The target is a Pseudomonadota adhesin, possibly a single domain of it: MAGDVEKGTTGEAGSVTGGRPTPKQSEIDVGNDLPEGAIPQPSFKDGESVPYGTPGSVRPDYCVGNICSIEVKNYNIETNSSGLIDNVSKQAIQRAENLPDGMVQDIVIDTRGQSVTQVQRDIIKEVIIAKSGGIIKSNNIRFR

The starting binder is a nanobody, numbered sequentially along its chain: EVQLVESGGGLVQAGGSLRLSCVASGILSSMKMMAWYRQPPGNERDWVATIRKRREIYADSVKGRFTVSRDNAKNTLYLQMNSLEPEDTATYYCWDLKNEIWGQGTLVTVSS

All structures and outcomes here are computed, and none has been checked by experiment.

What does T50R/I57V, in the binder's CDR2, do to the starting design?

Result: Predicted affinity falls sharply, and the start remains the parent. There, T50 hydrogen-bonds to the backbone of target G133, and I57 rests against target G134 and I135. The mutant cannot be placed reliably on the target, and the two changes cannot be judged separately.

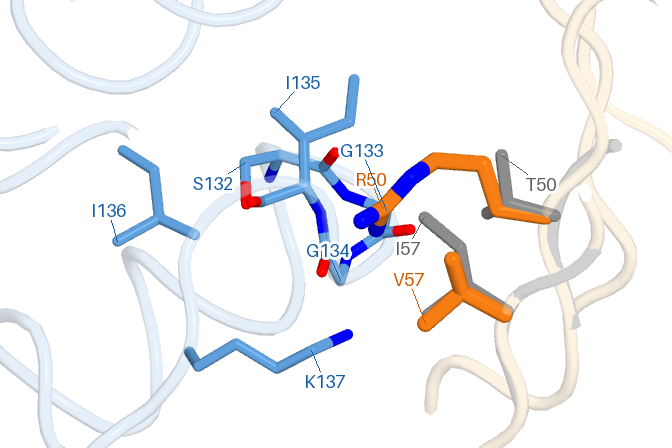
T50R/I57V overlaid on the parent's pose near target G133 to I135, with old side chains gray, new ones orange and target residues blue. These views use one predicted model apiece and draw its polar contacts as dashes; only those that persist from model to model count as bonds in the text.

How does R52F, also in CDR2, compare?

Result: Predicted affinity increases, and this mutant becomes the parent. R52 lay against target A96 and hydrogen-bonded to its backbone. F52 gives up that bond but contacts both A96 and target I135, nonpolar partners that plausibly suit an aromatic ring. Binder K53 now bonds to the A96 backbone and leans on target E97.

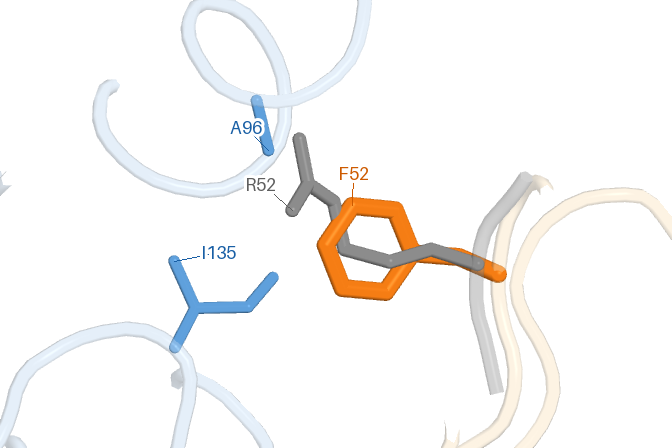
R52F with target A96 and I135.

What happens with L97M/E100Y in CDR3?

Result: Predicted affinity is essentially unchanged, so the parent stays. M97 touches target I93 just as leucine did. Y100 trades a salt bridge with target K90 for packing against it, and binder Y37 loses its packing with target A130. The salt bridge appears dispensable, although opposing effects could be cancelling.

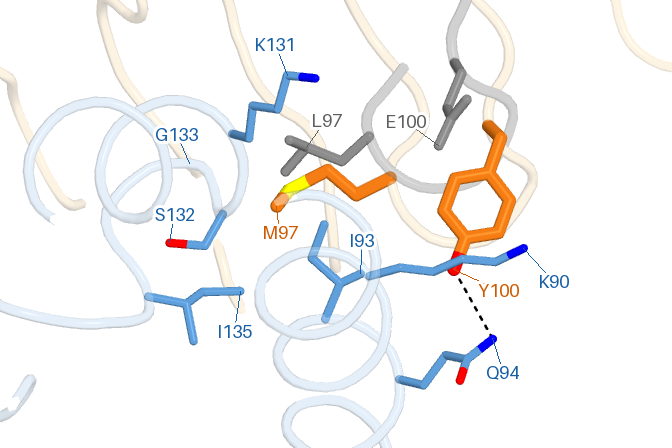
L97M/E100Y near target K90 and I93.

How does K53Y/R55Y in CDR2 fare?

Result: The calculation strongly disfavors it, and it is dropped. In the parent, K53 hydrogen-bonds to the backbone of target A96 and E97, while R55 only grazes target D101 and G102. The mutant has no dependable binding mode. K53 has more to lose, but either tyrosine could be responsible.

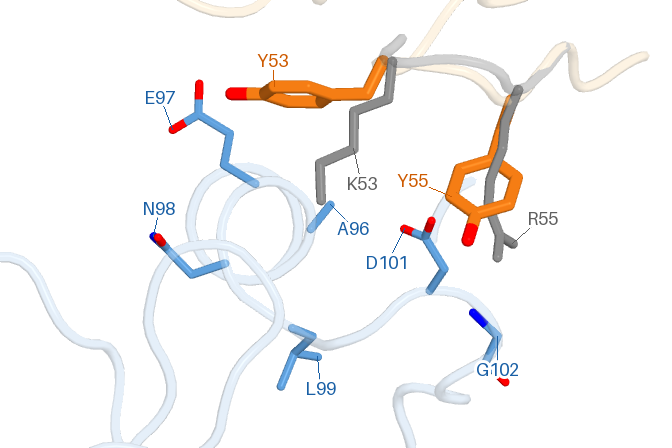
K53Y/R55Y overlaid on the parent's pose near target A96, E97, D101 and G102.

What is the effect of R54S in CDR2?

Result: Predicted affinity holds about level, and the parent is kept. R54 forms a salt bridge with target D101, whereas the short serine makes no lasting contact. That charge pair seems to contribute little, perhaps because water competes for both partners.

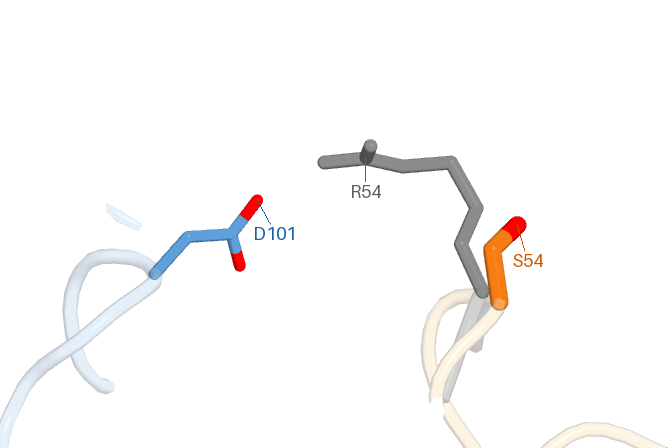
R54S with target D101.

What about T50I/R54L in CDR2?

Result: Predicted affinity decreases steeply, and neither change is kept. Nonpolar side chains can make neither T50's hydrogen bond to target G133 nor R54's salt bridge to target D101, and no convincing complex emerges. Since serine is tolerated at 54, suspicion falls on T50I, though leucine may carry its own cost.

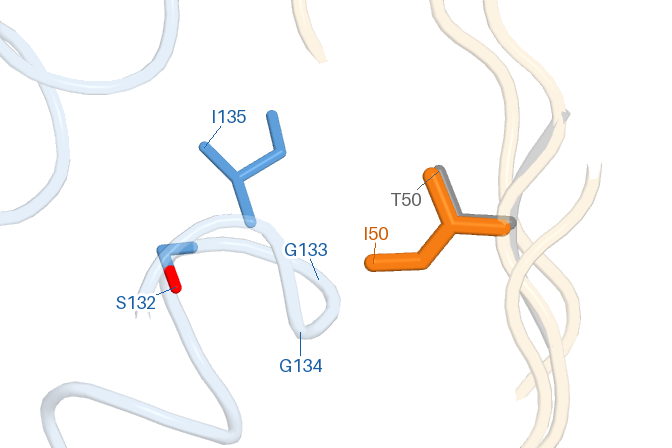
T50I overlaid on the parent's pose near target S132 to I135.

How does the calculation treat I57K in CDR2?

Result: It is disfavored, leaving the parent in place. I57 sits against target G134. K57 contacts target I135 instead, and binder Y37 loses its packing with target A130. A charged side chain may be a poor match for this nonpolar patch, close to the like charge of target K137.

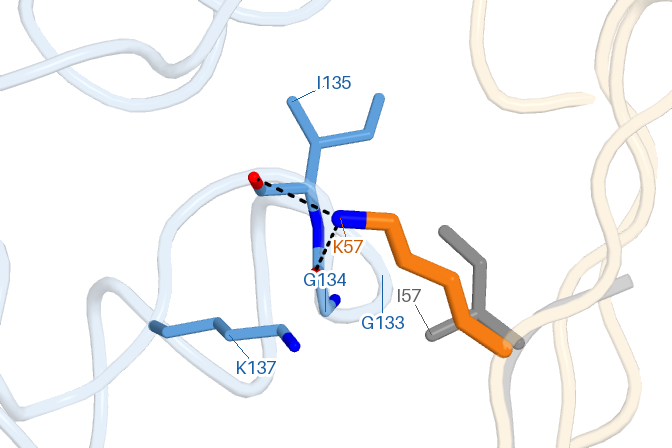
I57K with target G133, G134, I135 and K137.

What comes of pairing I57L in CDR2 with K98L in CDR3?

Result: Predicted affinity rises, and both changes pass into the new parent. L57 covers target I135 as well as G134. L98 gives up lysine's salt bridge with target E97 and settles against target I93, while binder K32 takes over the pairing with E97. Binder Y37's packing with target A130 is lost here too, so that loss need not be costly. Added nonpolar contact is a plausible explanation, but neither leucine can be credited alone.

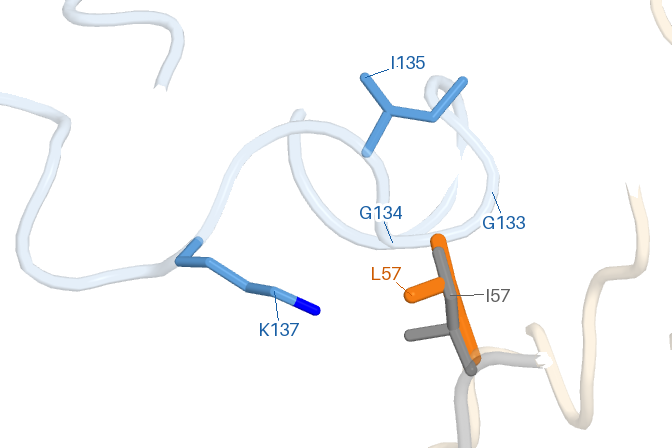
I57L with target G133, G134, I135 and K137.

What does T50R do by itself?

Result: Predicted affinity falls a long way, and T50 stays. The threonine's hydrogen bond to the backbone of target G133 is gone, and the mutant finds no trustworthy pose. This change is sufficient for a large loss, probably because a long, charged arginine cannot fit where a small hydroxyl meets the target's main chain.

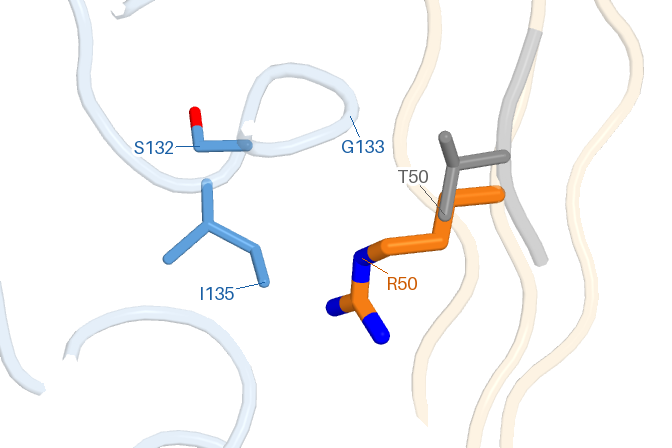
T50R near target S132, G133 and I135.

How does K53I/L57E in CDR2 compare with the parent?

Result: It is heavily disfavored by the calculation and is set aside. K53 hydrogen-bonds to the backbone of target A96, E97 and L99, whereas I53 merely brushes target D101. E57 gains a salt bridge with target K137 but abandons the contacts with target G134 and I135. At target A96, binder F52 loses contact and binder M33 gains it. The new charge pair apparently cannot repay these losses, whichever change matters more.

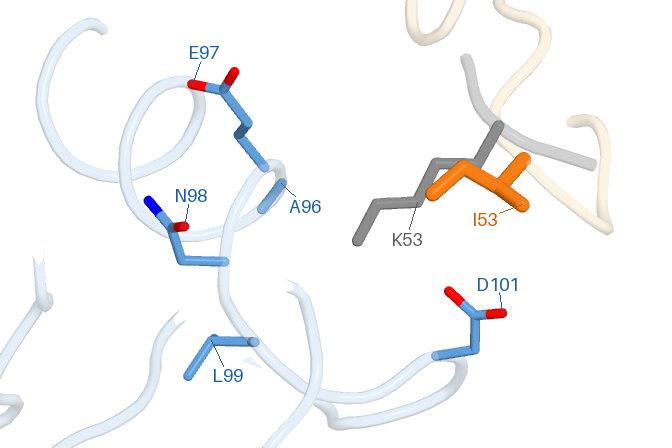
K53I beside target A96 to L99 and D101.

What follows from R54T in CDR2 together with E100K in CDR3?

Result: The calculation favors this mutant, which becomes the parent. In the preceding parent, R54 no longer holds a stable contact. T54 nestles against target D101 and hydrogen-bonds to it through both backbone and side chain, and binder K53 now touches D101 too. K100 loses the salt bridge with target K90 and finds no regular partner, while binder L98 leaves target I93. The contacts point to T54 as the source of the gain, but the change is not tested alone.

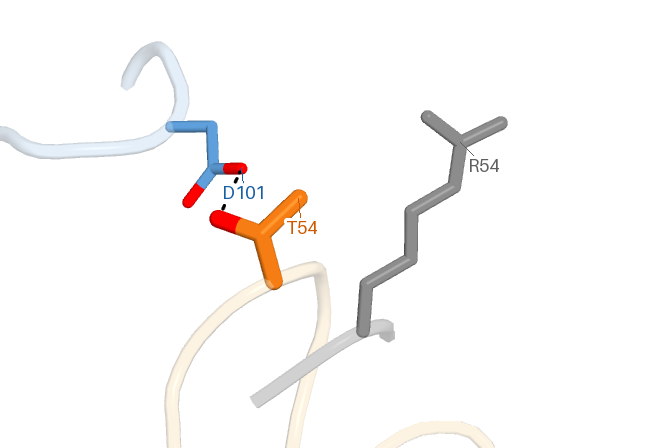
R54T with target D101.

What is the effect of T54D in CDR2?

Result: Predicted affinity decreases, so threonine is retained. D54 replaces the hydrogen bonds to target D101 with a negative charge beside another, which probably repels. Binder K53 gains a salt bridge to D101 but loses its packing there and its bond to the backbone of target E97. Binder M33 also loses touch with E97, and binder K100 ends up near the like charge of target K90.

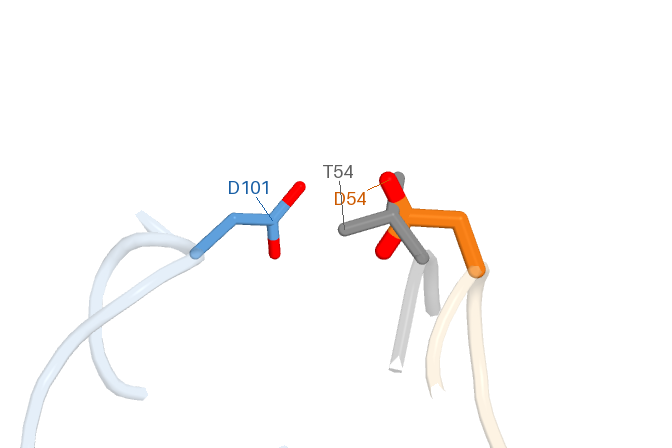
T54D with target D101.

How does K53Y fare as a single change?

Result: Predicted affinity drops sharply, and the parent stands. K53 bonds to the backbone of target A96, E97 and L99 and lies against E97 and D101. With tyrosine, no reliable complex is modelled. Lysine's ammonium group likely caps the exposed carbonyls at the end of this target helix, a job that neither tyrosine nor isoleucine could do as well.

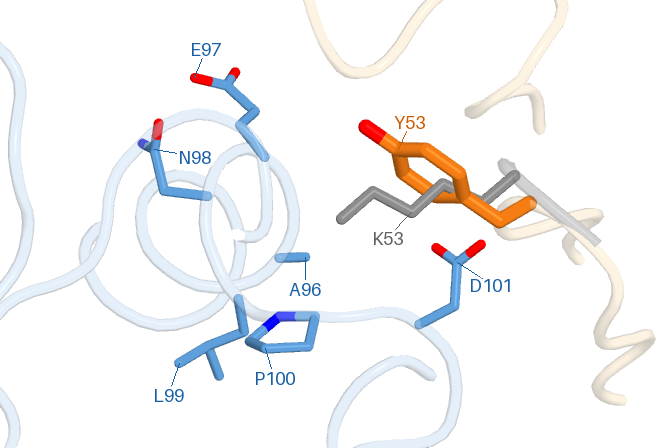
K53Y near target A96 to D101.

What happens when T54Y in CDR2 is combined with L98D in CDR3?

Result: The mutant is strongly disfavored and is not carried forward. The parent has T54 bonded to target D101 and L98 resting on target E97, but the mutant's placement is too uncertain to read contacts from. Tyrosine may crowd the D101 loop, aspartate may repel E97, or both.

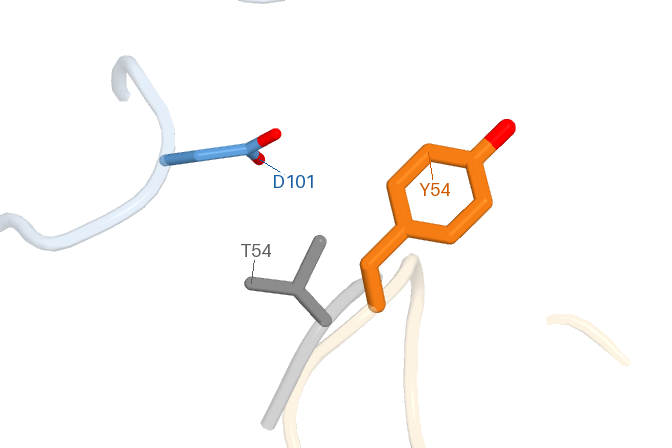
T54Y near target D101.

What does K53Y in CDR2 do alongside L97M in CDR3?

Result: Predicted affinity is far lower, and the parent is unchanged. Neither K53's backbone bonds nor L97's contact with target I93 has a counterpart in any credible pose. K53Y alone causes a similar collapse and L97M appears in an earlier neutral mutant, so the tyrosine is the likely cause.

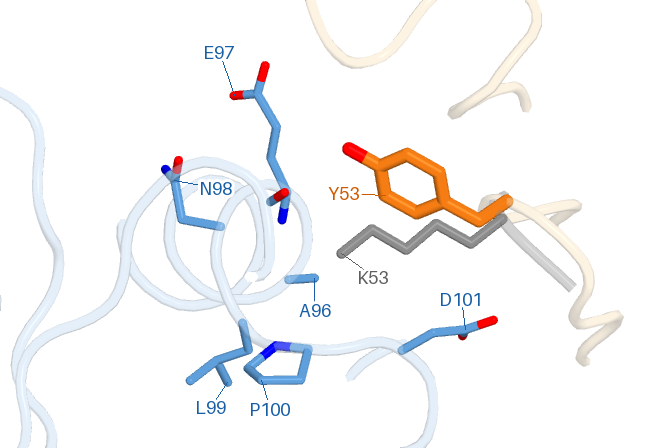
K53Y overlaid on the parent's pose near target A96 to D101.

The best design overall carries R52F/R54T/I57L/K98L/E100K. Its interface is modelled with confidence, and its predicted affinity is far above that of the start.

Final sequence: EVQLVESGGGLVQAGGSLRLSCVASGILSSMKMMAWYRQPPGNERDWVATIFKTRELYADSVKGRFTVSRDNAKNTLYLQMNSLEPEDTATYYCWDLLNKIWGQGTLVTVSS

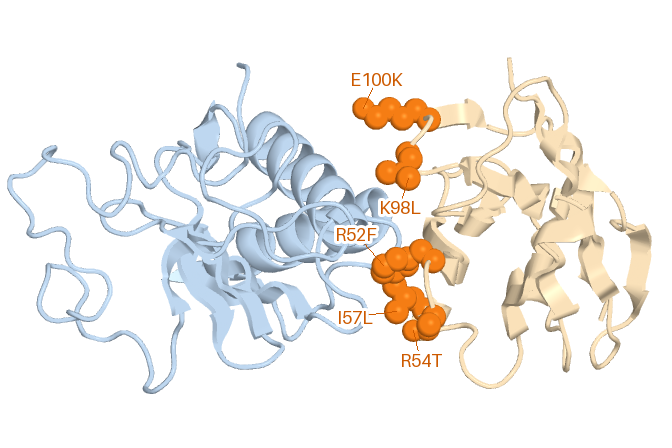
The whole final complex, with the target pale blue, the binder pale orange and side chains that differ from the start as orange spheres.

The predictions favor a binder that hydrogen-bonds to this target's exposed backbone and covers the nonpolar surface nearby. The clearest preferences are lysine at binder position 53, reaching the backbone of target A96, E97 and L99, and a small hydroxyl-bearing threonine at 50, meeting target G133. Threonine also suits 54, opposite target D101, and binder R55 adds a bond to the backbone of target M103.

Around these, the calculation favors phenylalanine at 52 against target A96 and I135, and an aliphatic side chain such as leucine at 57 over target G134 and I135. Binder M33, L97 and L98 line the helix carrying target I93 and E97. Framework Y37 and W47 engage target I129 to G134, though neither is varied here.

The changes to avoid, by these predictions, are arginine at 50, replacing K53 with an aromatic or nonpolar residue, an acid at 54 and, probably, either charge at 57. Salt bridges from positions 54, 98 and 100 appear expendable, and are not worth pursuing at the expense of backbone hydrogen bonds or nonpolar contact.